Target, a DUF1320 domain-containing protein: MTYATLPMLVKRFGEQTLIQLTDRADPPAGEIDGSIVDQELGNTDAVINGYVGNRYRLPLNPLPDMVADLALSIAIYKLHVFAPDQKIKDDYERALKTLKDISDGVAKLDAAGVEPASSGANGVRFIDRERPLTPENLHGFI

Starting nanobody, numbered sequentially along the chain: QVQLVESGGGLVQAEGSLRLSCLVSGDTFEYFSVGWYRQAPGKQREFVARISTGGGTTYADSVRGRFTISKDNSKKTLYLQMGSLQPEDTAVYYCRLGASGYYWGQGTQVTVSS

Computed backbone of the complex, before any changes:
Amino acid sequence: MTYATLPMLVKRFGEQTLIQLTDRADPPAGEIDGSIVDQELGNTDAVINGYVGNRYRLPLNPLPDMVADLALSIAIYKLHVFAPDQKIKDDYERALKTLKDISDGVAKLDAAGVEPASSGANGVRFIDRERPLTPENLHGFI
Amino acid sequence: QVQLVESGGGLVQAEGSLRLSCLVSGDTFEYFSVGWYRQAPGKQREFVARISTGGGTTYADSVRGRFTISKDNSKKTLYLQMGSLQPEDTAVYYCRLGASGYYWGQGTQVTVSS
């Protein structure tokens, strides 16, 4: 099962767009070619897994909605055999930047098996600064 | 996930009428072209009719003028009104969302006796 699906692509980009991108029959079949879509959805997963696999267990489960959105932006770009319009290109580049930020630890996925780098709201005052320890109590703390 | 469930098949006399329905589950119905195909015993599955997302219809020559395709987006249901039925229309009728390798119903049997 891929991160994005054909129904998601059709809902976001429209059936006619996907027919134009995938129907390569002569004469044209007049419908979306499901095998071309499935191939590019698989290729898109490989791209995403290549970025996030250094920080997260694969396959991603549960699948975050954010990852499906990234996959849609990548897959529609990759389905073009010609230059896409600027919005599709921009959304693709933005998706790759997001994946790079995830790979570098700048951004996080909300997914099972994630090893977060730190606890955000926890702060120093609860765990890292409990008292008893040392020579001091260290001043500080209550 | 998408499921297509056909109903309305049965036995009918020649020159009779029958109405098929296809209920489409999931959130996909209004985003795809939807249509009907049929398969008679010993023959390949053949196109019958299609209705696009914008409402445009296409018919196979063998049914043009006798069959009417329609849909109701609010009920997520596709219909085929079949009139002037002939024994040659005997087949299993399948509902389909338009993408190759995707989305077929299980079929409903239509039998036209002479």
């Amino acid at each position: 099962m891929t991160y994005a699906t054909l129904p998601m692509l059709v809902k976001r980009f429209g059936e006619q767009t996907l027919i134009q991108l995938t129907d390569r029959a002569d004469p044209p079949a007049g419908e979306i070619d499901g095998s071309i879509v499935d191939q590019e959805l698989g290729n898109t997963d490989a791209v995403i897994n290549g970025y996030v696999g250094n920080r997260y267990r694969l396959p991603l489960n549960p699948l975050p909605d954010m990852v499906a959105d990234l996959a849609l932006s990548i897959a529609i770009y990759k389905l073009h055999v010609f230059a896409p319009d600027q919005k599709i290109k921009d959304d693709y580049e933005r998706a790759l930047k997001t994946l790079k930020d995830i790979s570098d630890g700048v951004a996080k996925l909300d997914a099972a098996g994630v090893e977060p780098a730190s606890s955000g709201a926890n702060g120093v005052r609860f765990i890292d600064r409990e008292r008893p320890l040392t020579p001091e109590n260290l001043h500080g703390f209550i | 996930q998408v499921q297509l469930v056909e109903s309305g098949g049965g036995l009918v006399q020649a020159e009779g009428s029958l109405r098929l329905s296809c209920l489409v589950s999931g959130d996909t119905f209004e985003y795809f072209s939807v249509g009907w195909y049929r398969q008679a015993p010993g023959k390949q599955r053949e196109f019958v009719a299609r209705i696009s997302t914008g409402g445009g219809t296409t018919y196979a020559d063998s049914v043009r003028g006798r069959f009417t395709i329609s849909k109701d987006n609010s009920k997520k249901t596709l219909y085929l009104q079949m009139g002037s039925l002939q024994p040659e229309d005997t087949a299993v009728y399948y509902c389909r969302l338009g993408a190759s390798g995707y989305y077929w119903g299980q079929g409903t049997q239509v039998t036209v006796s002479s």

All structures and effects on binding described here were computed by a predictive model, and none was measured.

## Trial 1

Y31I in CDR1 and G98V in CDR3 were together predicted to be very harmful. In the starting design, the first baseline, binder Tyr31 rested against target Lys11, while Gly98 only grazed target Glu15, Glu31 and Ile32. The variant could not be placed reliably. Losing the aromatic ring or crowding the space beside the glycine could have been responsible.

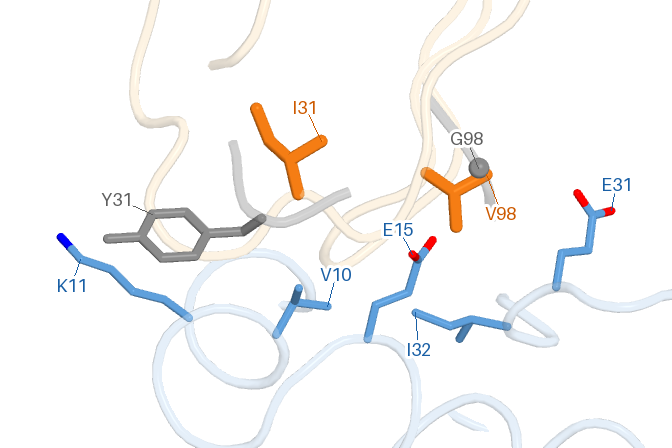
Y31I and G98V on the baseline pose near target Lys11, Glu15, Glu31 and Ile32, with old side chains gray, new ones orange and target residues blue. In every panel, a dashed line is a polar contact in that particular model; some don't hold up in repeat predictions, and the text doesn't count them.

## Trial 2

G26W, T53K and S100T, one in each CDR, ranked far worse than the baseline. Binder Gly26 had made no lasting contact and Thr53 had only brushed target Glu15, but Ser100 had hydrogen-bonded to the backbone of target Ile32 and Gly34. No dependable pose remained. Threonine's extra methyl might have disturbed that close approach, though its effect was not isolated.

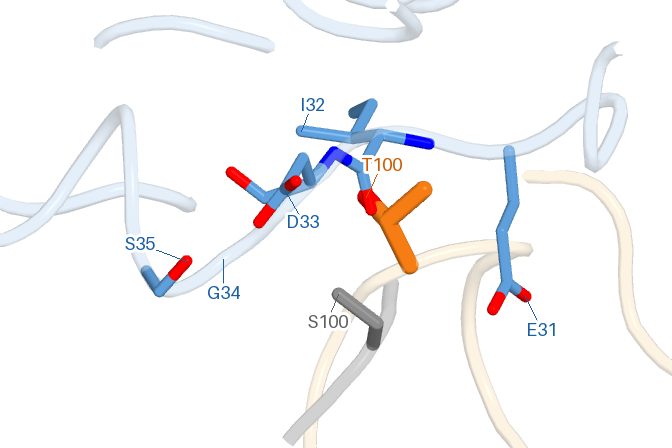
S100T on the baseline pose beside target Ile32, Asp33 and Gly34.

## Trial 3

Combining F32D, G98R and A99V gave a large predicted loss. Binder Phe32 had lain against target Leu6 and Val10, and Ala99 against target Ile32. The variant's position was uncertain. Aspartate was a poor chemical match for that nonpolar patch, and the larger residues at 98 and 99 may also have crowded CDR3.

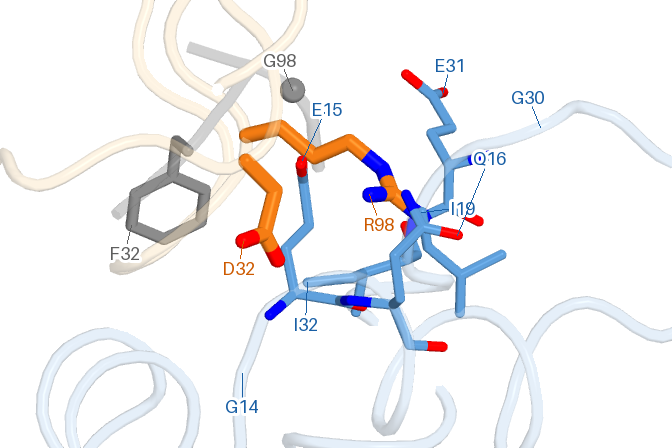
G98R and F32D on the baseline pose near target Glu15, Glu31 and Ile32.

## Trial 4

With S33P, R96T and Y102L, the nanobody was predicted to bind much worse. Binder Ser33 had hydrogen-bonded to target Glu15, and Arg96 had formed a salt bridge with target Glu31. Binder Tyr102 had contacted target Leu6, Gly34 and Asp38, with a hydrogen bond to the aspartate. Each substitution removed polar groups suited to these acidic partners, which may explain why no convincing complex emerged.

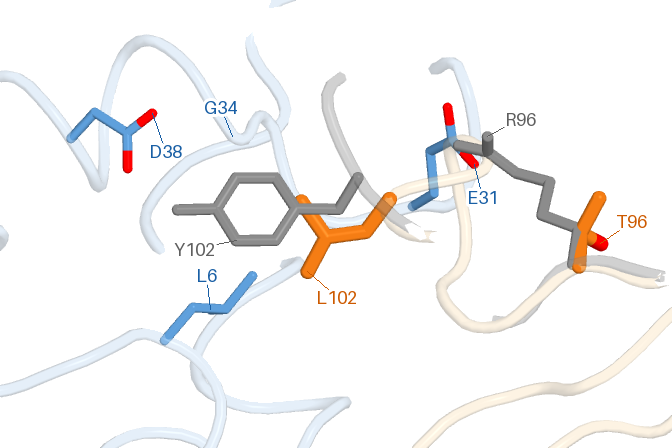
Y102L and R96T on the baseline pose near target Leu6, Glu31, Gly34 and Asp38.

## Trial 5

Y103R alone, in CDR3, ranked far worse. Binder Tyr103 had only skimmed target Pro7, and the arginine found no consistent partner. Binder Gly98 gained a backbone hydrogen bond with target Ile32, but Tyr102 lost its contacts with target Gly34 and Asp38, including the hydrogen bond. The cost therefore seemed indirect, arising from how the loop sat in this design.

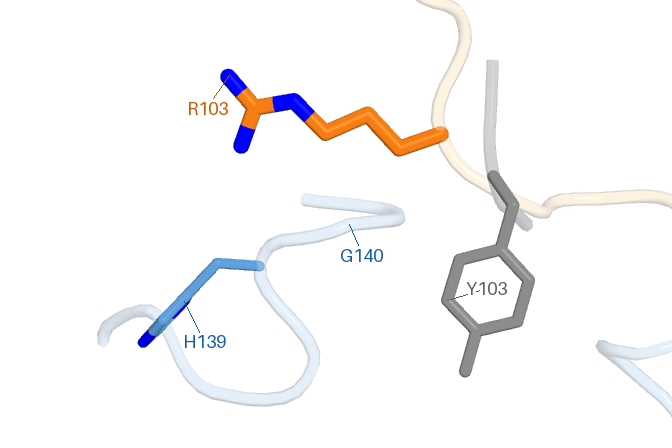
Y103R, with the baseline laid onto the new pose, near target His139 and Gly140.

## Trial 6

The CDR3 pair S100M and Y102D was predicted to be strongly harmful, and left no trustworthy pose. Methionine lacked the hydroxyl that binder Ser100 had offered to the target backbone at Ile32 and Gly34. Aspartate replaced the ring of binder Tyr102 with a negative charge where target Asp38 could repel it. Either might have sufficed.

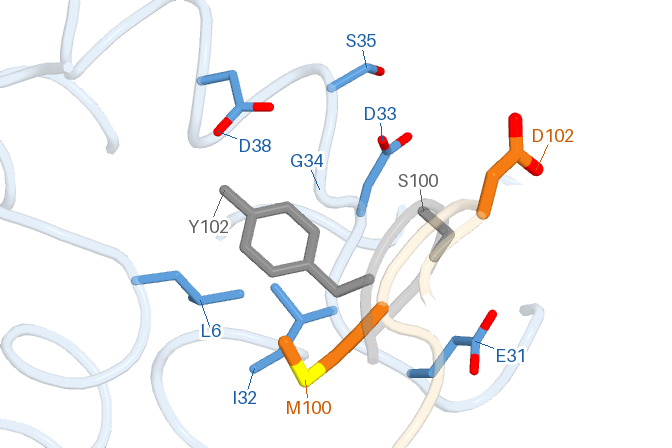
S100M and Y102D on the baseline pose near target Leu6, Ile32, Gly34 and Asp38.

## Trial 7

A large predicted loss followed D27L, Y31A and R96L. Binder Asp27 and Arg96 had formed salt bridges with target Lys11 and Glu31, respectively, and Tyr31 had leaned on Lys11. The model could not settle on a placement, plausibly because leucines could not pair with those charges and alanine offered little packing surface.

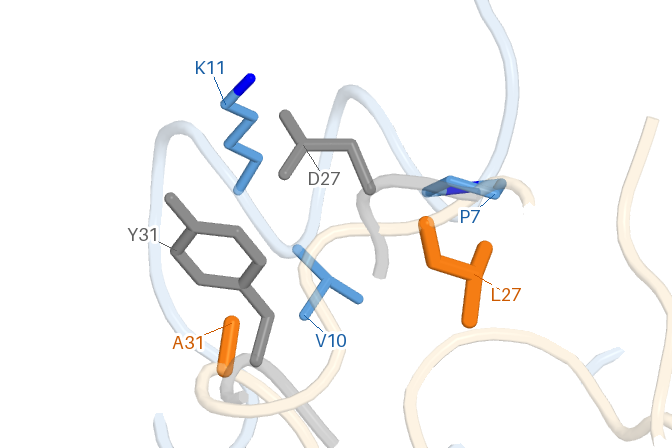
Y31A and D27L on the baseline pose near target Pro7, Val10 and Lys11.

## Trial 8

R96N, Y102I and Y103I, all in CDR3, ranked far below the baseline. Asparagine lacked the charge with which binder Arg96 had engaged target Glu31, and isoleucine could not reproduce the hydrogen bond from binder Tyr102 to target Asp38. With the pose unresolved, the loss could not be assigned to one substitution.

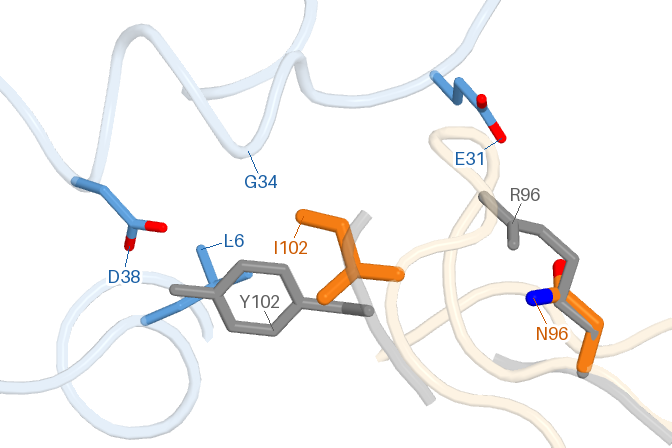
Y102I and R96N on the baseline pose near target Leu6, Glu31, Gly34 and Asp38.

## Trial 9

G26W by itself was predicted to be very harmful. Binder Gly26 had no persistent target contact to lose, and the variant had no reliable pose, so contacts did not explain the result. Glycine permits backbone shapes that tryptophan resists, so CDR1 may have been disturbed. The starting design was still the baseline.

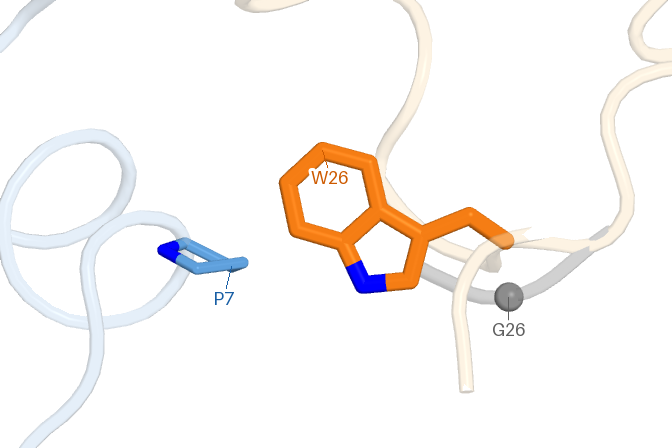
G26W on the baseline pose near target Pro7.

## Trial 10

G26W, T28I and T53K together were predicted to bind better and became the baseline. The pose shifted. In CDR1, Trp26 now lay against target Leu6 and Pro7, while Ile28 reached Leu6, Pro7 and Val10, where threonine had touched only Pro7. In CDR2, Lys53 turned a marginal contact with target Glu15 into a salt bridge and hydrogen-bonded to the backbone of target Gly30.

Other binder residues changed partners: Tyr31 moved from target Lys11 to Val10 and Glu15, and Phe32 from Leu6 and Val10 to Ile32. Nonpolar side chains on a nonpolar helix face, plus a complementary charge, offered a plausible explanation. Since G26W had ranked far worse both alone and with T53K and S100T, the gain appeared to depend on the combination.

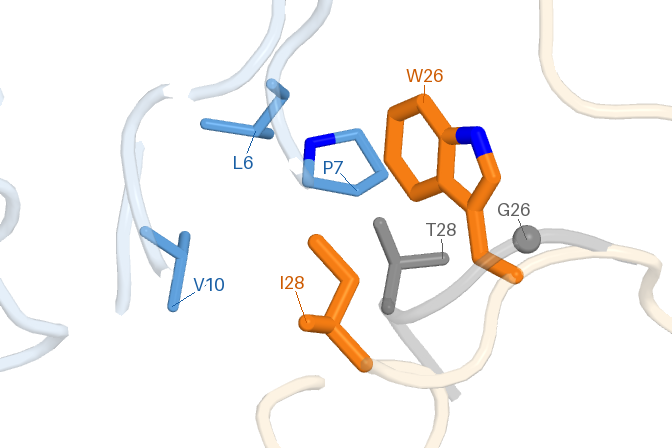
T28I and G26W, with the previous baseline laid onto the new pose, beside target Leu6, Pro7 and Val10.

## Trial 11

I28Y and Y31V ranked far worse than the new baseline. Binder Ile28 had fitted against target Leu6, Pro7 and Val10, and Tyr31 against Val10 and Glu15. The variant's placement was doubtful. Tyrosine may have been too bulky at 28, or valine too short at 31.

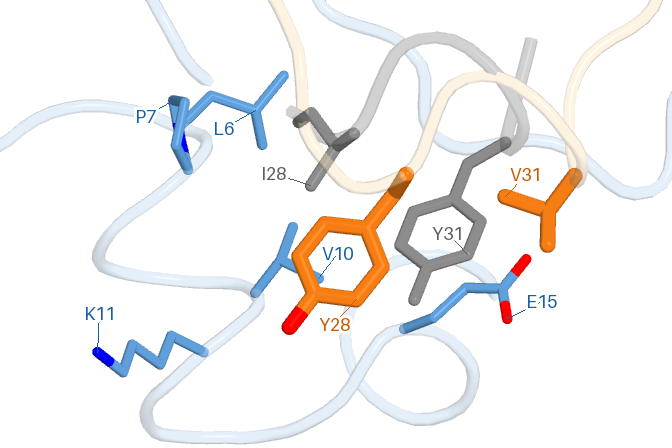
I28Y and Y31V near target Leu6, Pro7, Val10 and Glu15.

## Trial 12

The predicted loss from K53M with Y102H was large, and no credible pose was found. Methionine kept roughly the length of binder Lys53 but lacked the amine that had engaged target Glu15 and Gly30. Histidine offered a smaller ring than binder Tyr102, which had spanned target Gly34, Ser35 and Asp38. Both probably mattered to the fit, but they were not separated.

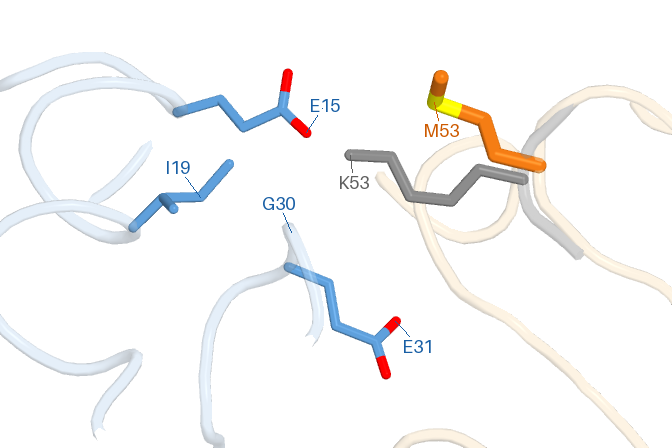
K53M on the baseline pose near target Glu15, Ile19, Gly30 and Glu31.

## Trial 13

F32M and G98F were predicted to bind much worse. Binder Phe32 had rested on target Ile32, and Gly98 had only just reached target Glu31. The complex was again poorly defined. Every enlargement of Gly98 had accompanied a large loss, suggesting limited room there, although other substitutions were always present.

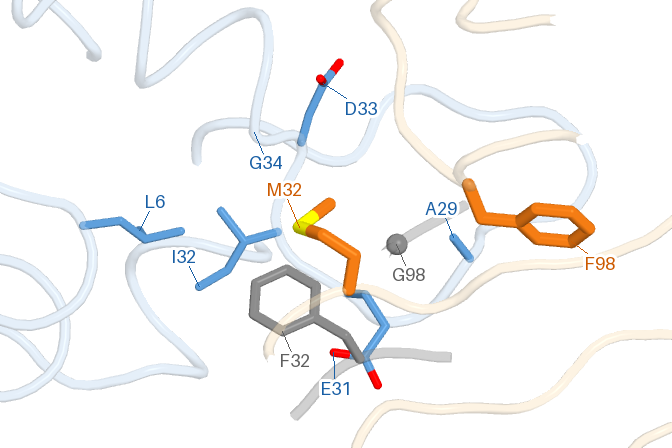
F32M and G98F near target Leu6, Glu31 and Ile32.

## Trial 14

G54D in CDR2 and Y103R in CDR3 were predicted to be helpful, and both were carried forward. Binder position 54 made no sustained target contact before or after. Binder Tyr103 had touched target Gly34 and hydrogen-bonded to its backbone, whereas Arg103 formed a salt bridge with target Asp38. Y103R had ranked far worse in trial 5, so the shifted pose may have brought an acidic partner within reach. A contribution from Asp54 could not be excluded.

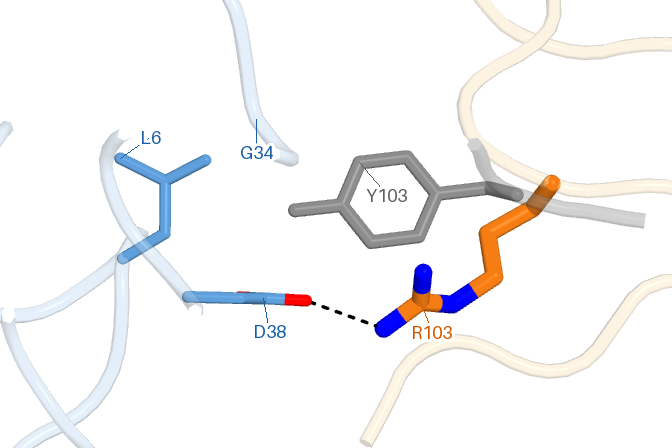
Y103R near target Leu6, Gly34 and Asp38.

## Trial 15

F29L in CDR1 ranked better and was kept. Neither phenylalanine nor leucine engaged the target steadily, but other binder contacts changed. Trp26 gained target Thr5, and Phe32 and Tyr102 both reached target Leu6, while Ile28 lost Leu6 and Val10. The smaller side chain may have let CDR1 settle differently.

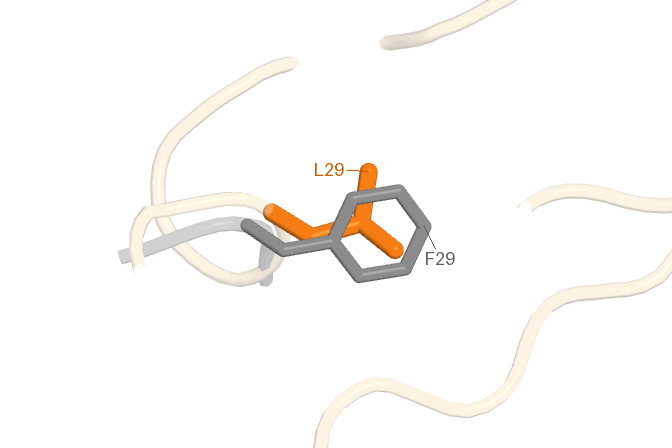
F29L, with no target residue close enough to be drawn.

## The resulting design

The best design carried G26W, T28I, F29L, T53K, G54D and Y103R. It ranked far better than the start, and its interface was predicted with confidence.

Final sequence: QVQLVESGGGLVQAEGSLRLSCLVSWDILEYFSVGWYRQAPGKQREFVARISKDGGTTYADSVRGRFTISKDNSKKTLYLQMGSLQPEDTAVYYCRLGASGYRWGQGTQVTVSS

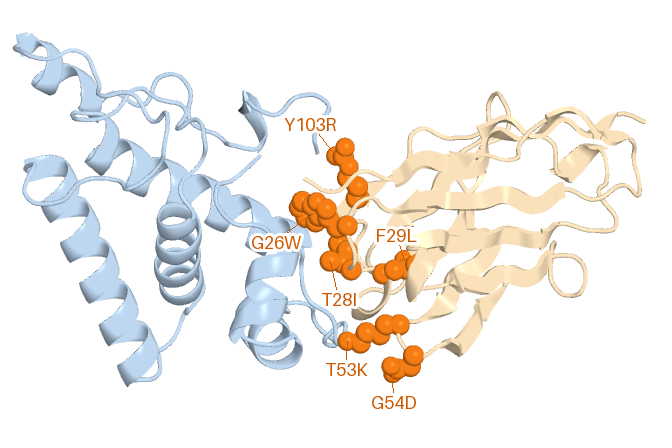
The final complex, with the target pale blue, the binder pale orange and side chains that differ from the start as orange spheres.

The predictions favored nonpolar and aromatic side chains over the target's Thr5–Val10 stretch and Ile32. On the binder, Trp26 covered target Thr5, Leu6 and Pro7, Ile28 met Pro7, Tyr31 met Val10 and Glu15, and Phe32 bridged Leu6 and Ile32. Leucine was preferred to phenylalanine behind these contacts, at binder position 29.

For the target's acidic residues, the predictions favored positive charge and hydrogen bonding. Binder Lys53 paired with target Glu15 and the Gly30 backbone, and the backbones of binder Ser33 and Ala99 hydrogen-bonded to target Glu31. Binder Tyr102 lay across target Leu6, Gly34, Ser35 and Asp38, hydrogen-bonding to the last. The salt bridge from binder Arg103 to Asp38 was not among the final contacts, so its role was less certain.

The predictions argued against shrinking binder Tyr31, replacing Phe32 or Tyr102, enlarging Gly98, or removing the charge at Lys53 or, in the starting pose, Arg96, though all were tested only in combination. Trp26 and Arg103 were favored only alongside other substitutions, and each was predicted to be very harmful alone in the starting design.